# Antibody mutations against a gammaproteobacterial helix-turn-helix protein

The site on this helix-turn-helix protein from Gammaproteobacteria poses a problem of mixed chemistry. Arginines lie among methionine, leucine and alanine side chains, on helices and adjoining loops, so a binder has to cover nonpolar surface while accommodating positive charge. The binder here is an antibody Fv. None of its variants has been made or assayed, and every structure and binding effect is a prediction.

Target sequence: MTRNMNTPVARWRARMGLSQRAAAEALGMALSSYQDQERGINRQTGQPIRTPLTLLLACAAIERGIAPVE

Starting Fv: VH: QVQLVQSGAEVKKPGSSVKVSCKASGGTYPILYLGWVRQAPGQGLEWVGSVIPVLDHTNYARKFQGRVTITADKSSNIAYMELTSLRFEDTAVYYCARMLNSYESGLPESQSVTLDVWGQGTTVTVSS VL: QSALTQPPSASGSPGQSVTISCTGTYNDIGAYDGVSWYQQHAGKVPKLMIFEVSKRLSGVPDRFSGSKSGNTASLTVSGLQAEDEADYYCSSLDVDTGYLVFGGGTKLTVL

The two are predicted to dock like this:
């Protein structure tokens, strides 16, 4: 299957050297939810997905080595 | 300027294990991604595996699955690669290398794993 | 396992241009701009030259340039000089496995 590498989370995953399963685990997401975000289209509705700000910030934090708040 | 300094050369017997260390110094940011690459005599570069310390995540090339363990100690800035059940074909120079960090380098953020700083290499010789 | 395909050797005379190819798949080269090129002189550690297909690391001469078309990336060395004699490796991430994949290497000889 052809990967969509044009979404922010897909580019983040490539920078981190992660498989989709590992990326989902790192973000605390179900694999199917992560895959929808990476594809940029909800597979059930066919509608575009806007990447949530919280998800973008999580990707940035992980990339900079910032630990979760406690 | 970040430097990666590796432990010294090792001579090992078949069936034994080797543990190579890689210490990062001189940087202001944590190591975000550390990779291990080996090169057998006269051969090309071969991926061994990686660690992402903030995630405690490792990824091992299929060829090494079950024989390699890569760890990182964030408090000391030292990473380790341990290879077990050594064979003659494991004779190689083992390099650690880190992912380009745009916040340290001032360079544009990469779109993929890019190894910008390499250790000096650790020669592991497996002989009987 | 999977490897990027490079010619095992390339050569040129001083002042000429040489292009080294690096062929992979959609998942490692075609889908995104993730190709890096490393130079390794005999007995030395590899050195990053080009990242993101075409971006030169600081201090790398502009006679080194990178490009890609489809699933094939290329490193072009123009104005060839004696010190360019080295082994050259391409690499990229396989986005399905998360493994970094290297080409087999190209020995560049300056005649």
């Amino acid at each position: 299957m052809t990967r969509n590498m044009n979404t922010p989370v897909a580019r983040w995953r490539a920078r981190m050297g992660l498989s989709q399963r590992a990326a989902a685990e790192a973000l605390g997401m179900a694999l199917s939810s992560y895959q929808d975000q990476e594809r940029g289209i909800n597979r059930q509705t066919g509608q575009p997905i806007r990447t949530p700000l919280t998800l973008l910030l999580a990707c940035a934090a992980i990339e900079r080595g910032i630990a979760p708040v406690e | 300027q970040v430097q990666l300094v590796q432990s010294g050369a090792e001579v090992k017997k078949p069936g034994s294990s080797v543990k190579v260390s890689c210490k990062a110094s001189g940087g202001t940011y944590p190591i975000l991604y550390l990779g291990w690459v080996r090169q057998a005599p006269g051969q090309g570069l071969e991926w061994v595996g990686s660690v992402i310390p903030v995630l405690d995540h490792t990824n091992y090339a299929r060829k090494f699955q079950g024989r390699v363990t890569i760890t990182a100690d964030k408090s000391s800035n030292i990473a380790y690669m341990e290879l077990t059940s050594l064979r003659f074909e494991d004779t190689a120079v083992y390099y650690c290398a880190r992912m380009l960090n745009s916040y340290e380098s001032g360079l544009p953020e990469s779109q993929s794993v890019t190894l910008d700083v390499w250790g000096q290499g650790t020669t592991v010789t497996v002989s009987s | 396992q999977s490897a990027l395909t490079q010619p095992p050797s390339a050569s040129g005379s001083p002042g000429q241009s040489v292009t080294i190819s690096c062929t992979g798949t959609y998942n490692d080269i075609g889908a995104y701009d993730g190709v890096s090129w490393y130079q390794q002189h005999a007995g030395k550690v590899p050195k990053l030259m080009i990242f993101e297909v075409s971006k030169r690391l600081s201090g790398v001469p502009d006679r080194f340039s990178g490009s890609k078309s489809g699933n094939t990336a290329s490193l072009t060395v123009s104005g060839l000089q004696a010190e360019d004699e080295a082994d050259y490796y391409c690499s990229s991430l396989d986005v399905d496995t998360g493994y970094l994949v290297f080409g087999g290497g190209t020995k560049l000889t300056v005649l």

Numbering is sequential along each chain and follows no antibody scheme. Antibody residues are marked heavy or light, and all others belong to the target. Each candidate is compared with the parent sequence, the best design up to that point.

1. Light Val95 to Ile, in CDR-L3, is predicted to be tolerated, with no clear gain. Valine lies against target Arg3 and Met5, and its backbone hydrogen-bonds to Arg13. Isoleucine, also branched and nonpolar, does the same with an extra carbon. The parent sequence keeps valine.

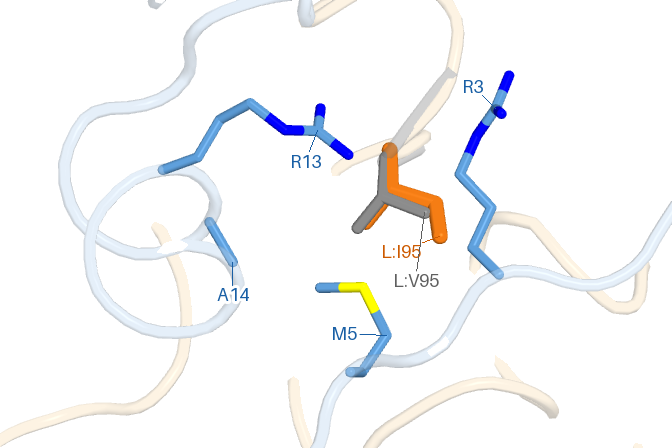
Light Val95 to Ile beside target Arg3, Met5 and Arg13, with the old side chain in gray, the new one in orange and target residues in blue. Here and below, any dashes link polar atoms that lie close in one sampled model; the text follows the consensus of the predictions, so the two can differ.

2. With light Val95 to Glu, predicted affinity falls. Glutamate forms salt bridges with target Arg3 and Arg13, but gives up the Met5 contact and the backbone hydrogen bond. Neighboring light Asp96 also loses its salt bridge to Arg3. The new ion pairs apparently do not repay what they displace, and the mutation is dropped.

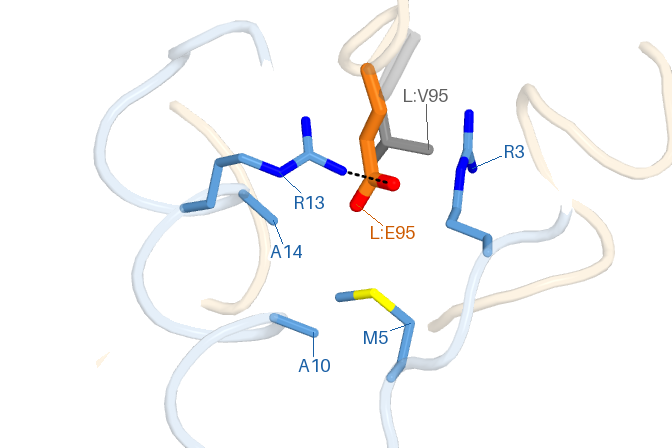
Light Val95 to Glu with target Arg3, Met5 and Arg13.

3. Heavy Tyr103 to Arg in CDR-H3, with light Asp96 to Pro and light Thr97 to Asn in CDR-L3, gives a poorer predicted binder. The tyrosine rests against target Arg64 and hydrogen-bonds to it, whereas arginine brings a like charge close. Proline cannot replace the aspartate's salt bridge to Arg3, and light position 97 only grazes Ser19 with either residue. Either lost arginine interaction could explain the decline, and the set is discarded.

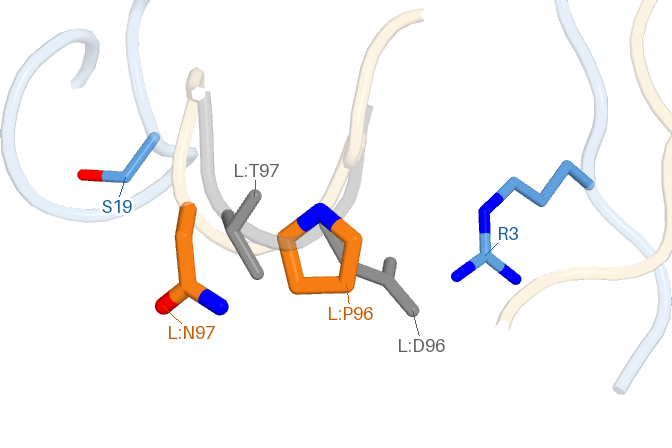
Light Asp96 to Pro and light Thr97 to Asn with target Arg3 and Ser19.

4. Heavy His57 to Leu, in CDR-H2, leaves predicted affinity about level. Histidine touches target Leu18, while leucine turns to Ala22, Glu25 and Ala26. Nearby contacts shuffle too: heavy Tyr33 gains a hydrogen bond to the Met16 backbone, and heavy Val54 trades Ile62 for Ala67. The gains and losses seem to balance, and histidine stays.

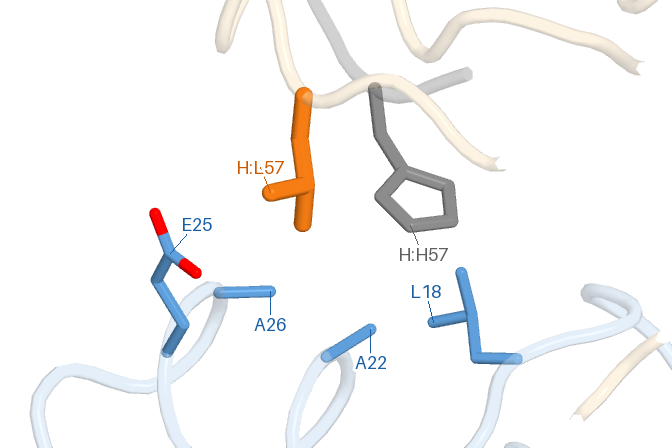
Heavy His57 to Leu among target Leu18, Ala22, Glu25 and Ala26.

5. A candidate combining heavy Tyr103 to Asn, heavy Ser110 to Asp and heavy Val113 to Gly, all in CDR-H3, is expected to be a much weaker binder. In the parent sequence, these positions engage target Arg64, brush Arg15 and make a backbone-to-backbone hydrogen bond with Ala14, respectively. The candidate cannot be placed reliably on the target, so its contacts are unknown. Losing the aromatic ring while loosening the loop with glycine is one possible cause. None of the mutations is kept.

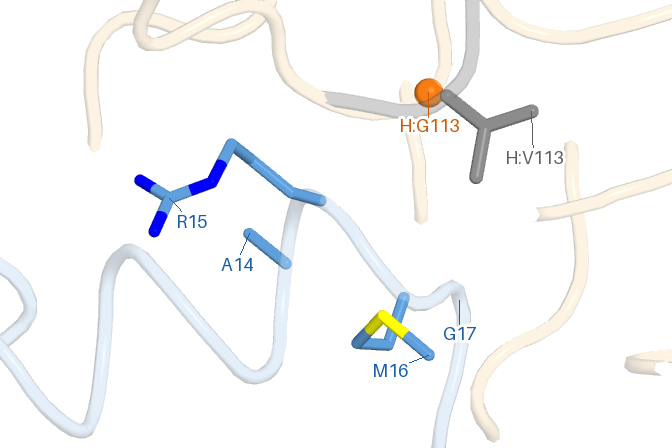
Heavy Val113 to Gly beside target Ala14, Arg15, Met16 and Gly17.

6. Together, heavy Val54 to Leu in CDR-H2, heavy Met99 to Trp in CDR-H3 and light Val95 to Glu are predicted to be damaging. Leucine extends the valine's contact with target Ile62 and Gly65 to Ile66 and Ala67. Tryptophan merely skims Met16 and Gly17, where methionine skims Arg15. Glutamate again pairs with Arg3 and Arg13 as light Asp96 loses its salt bridge, and it also comes near the like charge of Glu38. Being unfavorable alone, it is the likeliest cause. The parent sequence stands.

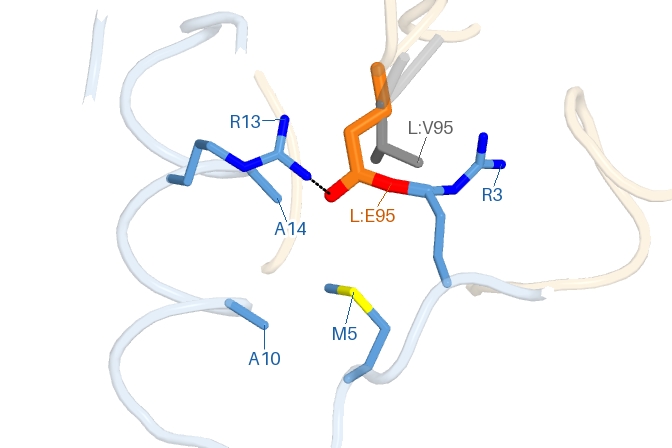
Light Val95 to Glu with target Arg3, Met5 and Arg13.

7. Heavy Met99 to Lys on its own yields a better predicted binder. Where methionine hardly reaches target Arg15, lysine lies against it. Light Tyr26 gains a hydrogen bond to the Arg3 backbone, and heavy Leu32 takes over from heavy Tyr33 at Met16, while heavy Val54 loses Ile62. Charge alone would argue against lysine beside arginine, so the benefit may come from its long aliphatic stem or from these shifts. This candidate becomes the parent sequence.

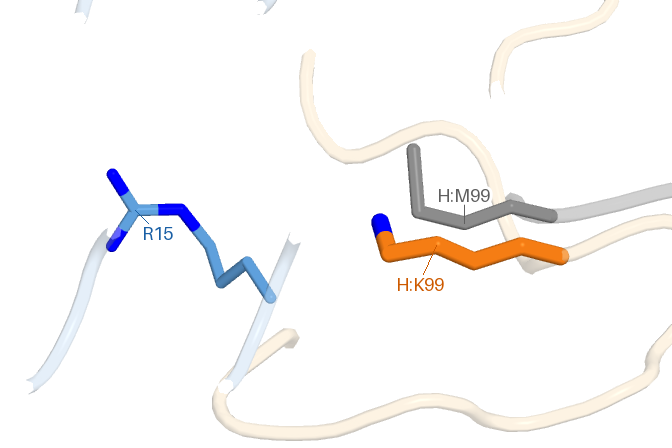
Heavy Met99 to Lys next to target Arg15.

8. After heavy Leu32 to Trp, in CDR-H1, the Fv is expected to be a weaker binder. Leucine contacts target Met16 and Glu63, while tryptophan keeps Glu63 and exchanges Met16 for Arg64. Heavy Lys99 gains a hydrogen bond to the Arg15 backbone, but light Tyr26 loses Thr2 and light Val95 loses Arg3. Such distant losses suggest that the bulky ring shifts how the Fv sits. Leucine is retained.

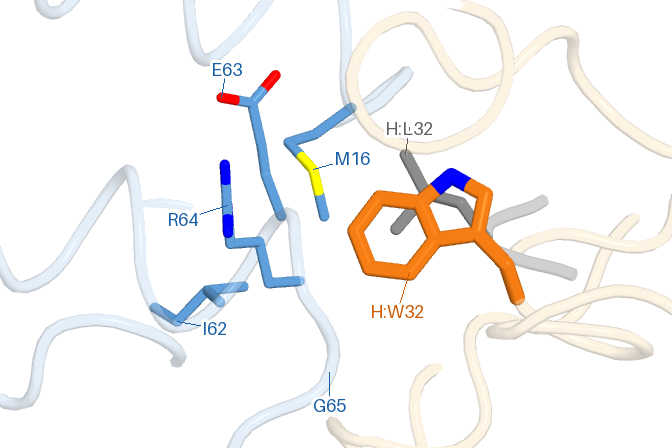
Heavy Leu32 to Trp near target Met16, Glu63 and Arg64.

9. Light Gly98 to Ala, in CDR-L3, is predicted to be advantageous. Glycine makes only glancing contact with the target loop from Gly17 to Ser19, whereas the alanine methyl settles against Leu18 and Ser19. It probably fills a small gap and may also steady CDR-L3. Although heavy Leu32 loses Met16, alanine joins heavy Lys99 in the parent sequence.

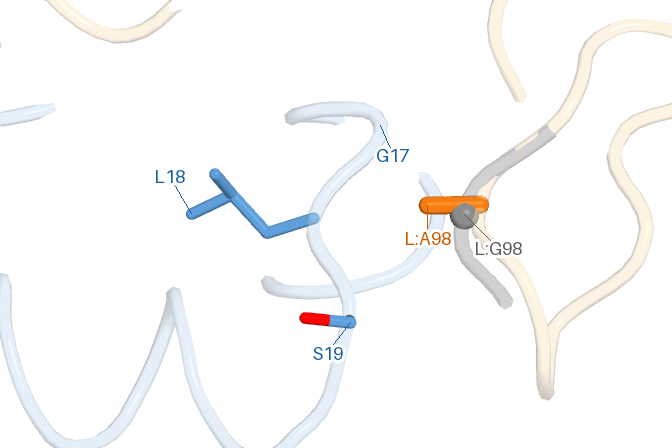
Light Gly98 to Ala against target Gly17, Leu18 and Ser19.

10. Heavy Val54 to Met, heavy Glu109 to Arg and heavy Val113 to Leu are predicted to be tolerated as a set. Methionine adds target Ile66 to the valine's Gly65 contact. In CDR-H3, arginine abandons the glutamate's salt bridge to Arg15 and finds no lasting partner, though a like-charge approach to Glu63 also disappears. Heavy position 113 only brushes Ala14 through Gly17, before and after. The salt bridge may be worth little, or its loss may be offset. The parent sequence is unchanged.

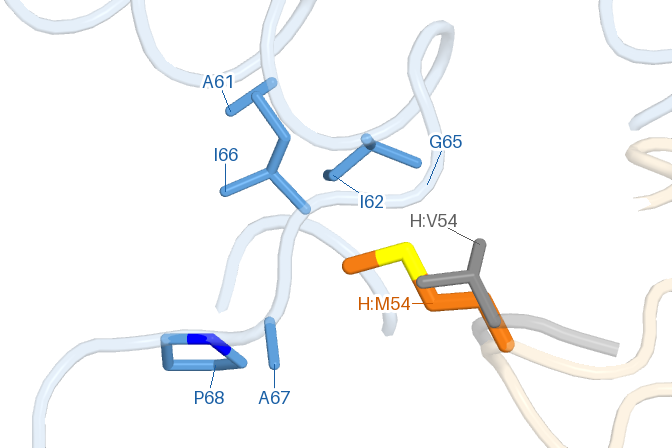
Heavy Val54 to Met near target Ile62, Gly65 and Ile66.

11. With heavy Leu32 to Phe, light Tyr32 to Phe in CDR-L1 and light Val95 to Arg, predicted affinity falls sharply. The heavy phenylalanine exchanges target Arg64 for Met16. The light phenylalanine, lacking the hydroxyl, loses the tyrosine's hold on Met5 and Ala14. Arginine keeps Met5 and the backbone hydrogen bond, but leaves Arg3 and puts positive charge beside Arg13. Light Tyr26 and light Leu93 also lose contacts. Much of the light chain's grip seems disturbed, though no single mutation can be blamed, and the candidate is set aside.

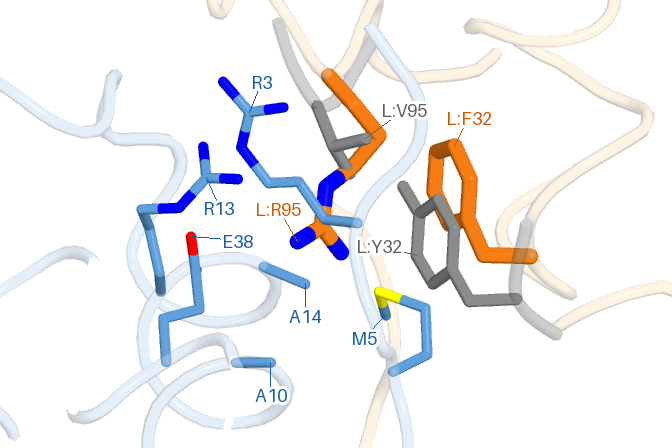
Light Val95 to Arg and light Tyr32 to Phe with target Arg3, Met5, Arg13 and Ala14.

12. Light Val95 to Ile, now alongside heavy Lys99 and light Ala98, makes no clear difference to predicted affinity. Both side chains meet target Arg3 and Met5, and the backbone hydrogen bond to Arg13 persists. The extra carbon again finds no new partner, so valine remains.

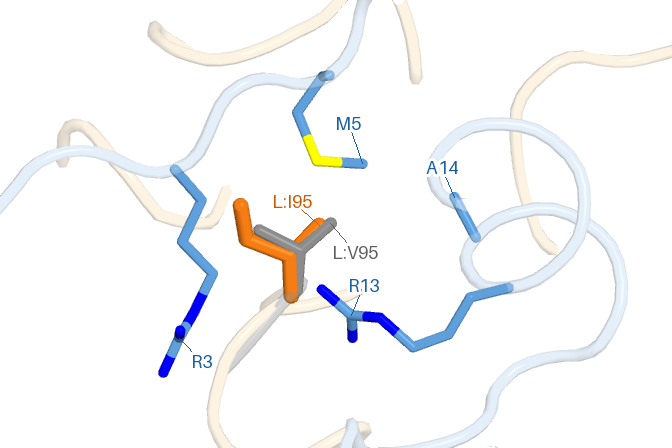
Light Val95 to Ile with target Arg3, Met5 and Arg13.

13. The candidate carrying heavy Ile52 to Leu in CDR-H2, heavy Gln111 to Met in CDR-H3 and light Asp96 to Glu is a poorer predicted binder. Leucine still covers target Met16 and Leu18, methionine firms up a faint contact with Arg11, and glutamate preserves the Arg3 salt bridge. Only the contact of heavy Leu32 with Arg64 is lost, so the contacts do not readily explain the result. The mutations are not carried forward.

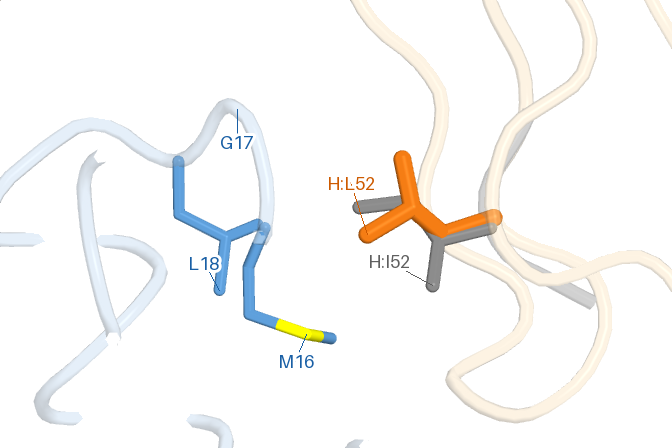
Heavy Ile52 to Leu beside target Met16, Gly17 and Leu18.

14. Heavy Leu115 to Phe, in CDR-H3, is predicted to be tolerated. Neither side chain engages the target consistently. Elsewhere, heavy Tyr33 regains Met16, while heavy Leu32 loses Glu63 and light Leu93 loses Ala14. These indirect changes bring no net benefit, and leucine stays.

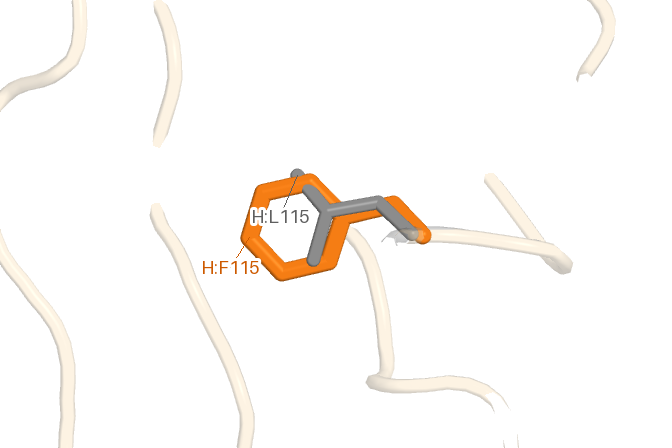
Heavy Leu115 to Phe, with no target residue near enough to be drawn.

15. When heavy Pro30 to Arg in CDR-H1, heavy Leu107 to Gly in CDR-H3 and light Val95 to Ile are combined, predicted affinity rises. Proline only grazes target Arg64 and Gly65, whereas arginine hydrogen-bonds to the Arg64 backbone. Heavy position 107 stays clear of the target, and isoleucine reproduces the valine's contacts. Meanwhile, heavy Leu32 leaves Glu63 and Arg64, and light Tyr26 loses its hydrogen bond. Isoleucine is neutral alone, which points to the heavy mutations, but the new bond cannot be separated from an effect of glycine on loop shape. All three enter the parent sequence.

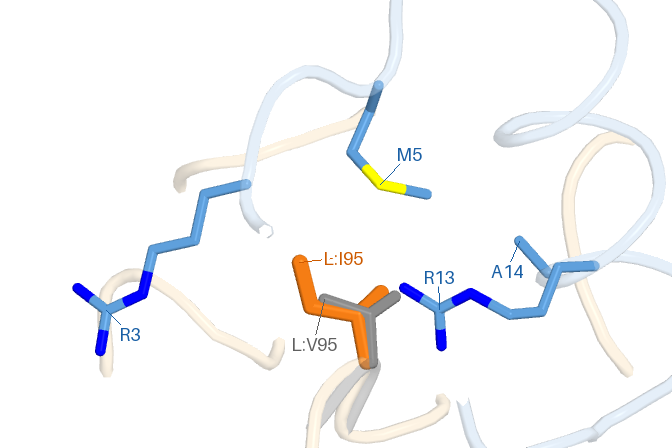
Light Val95 to Ile beside target Arg3, Met5, Arg13 and Ala14.

16. Heavy Arg30 to Ser, heavy Ser110 to Ala and light Ala31 to Lys in CDR-L1 produce what is expected to be a weaker binder. Serine loses the hydrogen bond to the target Arg64 backbone, although heavy Ala110 moves against Arg15 and hydrogen-bonds to it through its backbone. Light position 31 goes from brushing Met5 to brushing Arg3 and Asn4, and both light Ile95 and light Asp96 let go of Arg3. Repulsion by the lysine and the loss of heavy Arg30 are both plausible causes. The set is dropped.

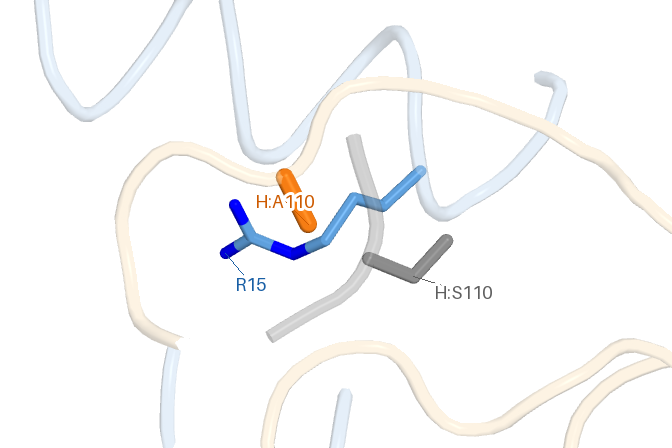
Heavy Ser110 to Ala next to target Arg15.

17. Heavy Leu115 to Phe in the current parent sequence leaves predicted affinity essentially where it is. The position still lacks a stable target partner. As before, heavy Tyr33 picks up Met16 and light Leu93 loses Ala14, an apparently even trade. Leucine is kept.

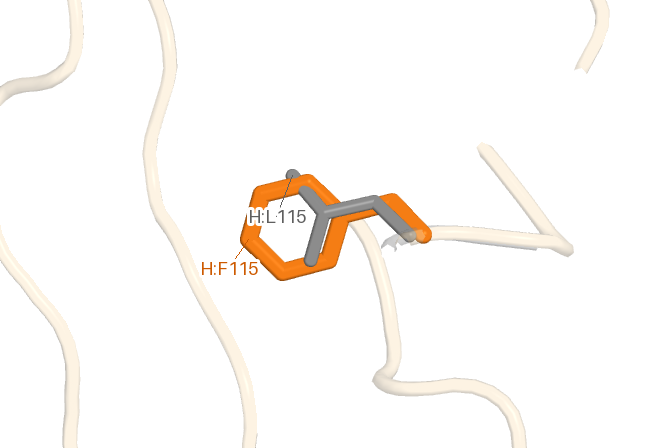
Heavy Leu115 to Phe, drawn without target residues because none is close.

18. Heavy Ile52 to Val is predicted to be damaging. Isoleucine sits against target Met16 and Leu18, which the shorter valine scarcely reaches. Heavy Leu32, heavy Tyr33 and light Tyr26 gain contacts without making up the difference. The missing carbon probably leaves this nonpolar patch poorly covered, and isoleucine stays.

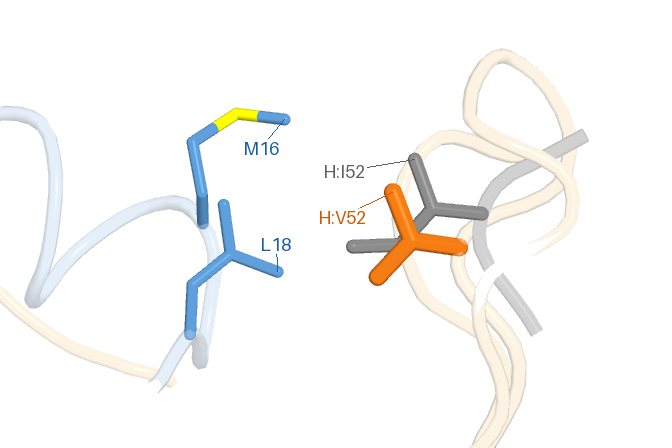
Heavy Ile52 to Val with target Met16 and Leu18.

The best design overall is candidate 15, which carries heavy Pro30 to Arg, heavy Met99 to Lys, heavy Leu107 to Gly, light Val95 to Ile and light Gly98 to Ala. It is a far better predicted binder than the starting Fv, and its interface is modelled with confidence.

Final Fv: VH: QVQLVQSGAEVKKPGSSVKVSCKASGGTYRILYLGWVRQAPGQGLEWVGSVIPVLDHTNYARKFQGRVTITADKSSNIAYMELTSLRFEDTAVYYCARKLNSYESGGPESQSVTLDVWGQGTTVTVSS VL: QSALTQPPSASGSPGQSVTISCTGTYNDIGAYDGVSWYQQHAGKVPKLMIFEVSKRLSGVPDRFSGSKSGNTASLTVSGLQAEDEADYYCSSLDIDTAYLVFGGGTKLTVL

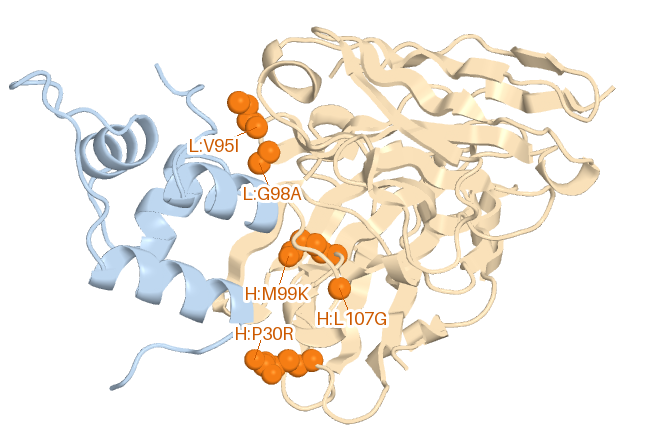
The final complex, with the target in pale blue, the Fv in pale orange and the side chains that differ from the start as orange spheres.

The predictions favor closely fitted nonpolar side chains over the target stretch from Ala14 to Ser19. Heavy Ile52 covers Met16 and Leu18, and light Ala98 meets Leu18 and Ser19. Heavy Leu55, heavy His57 and light Leu93 complete this patch, and heavy Val54 extends the contact to Gly65 and Ile66. Lysine at heavy position 99, against Arg15, and alanine at light position 98 are the gains shown by single mutations.

Near the target's N-terminus, the models prefer valine or isoleucine at light position 95, an acid at light position 96 for Arg3, and tyrosine at light position 32 for Met5 and Ala14. At Arg64 they favor the ring of heavy Tyr103 and a backbone hydrogen bond from heavy Arg30. The evidence for the acid, both tyrosines and the arginine comes only from combined mutations. Heavy positions 57 and 115 appear to allow some freedom, and the salt bridge from heavy Glu109 may be dispensable.

The predictions argue against shortening heavy Ile52, placing tryptophan at heavy position 32, or putting a charge at light position 95. More tentatively, they disfavor added positive charge beside target Arg3 or Arg13. On this arginine-rich surface, an added acid is not predicted to help when it displaces nonpolar contact and an existing salt bridge.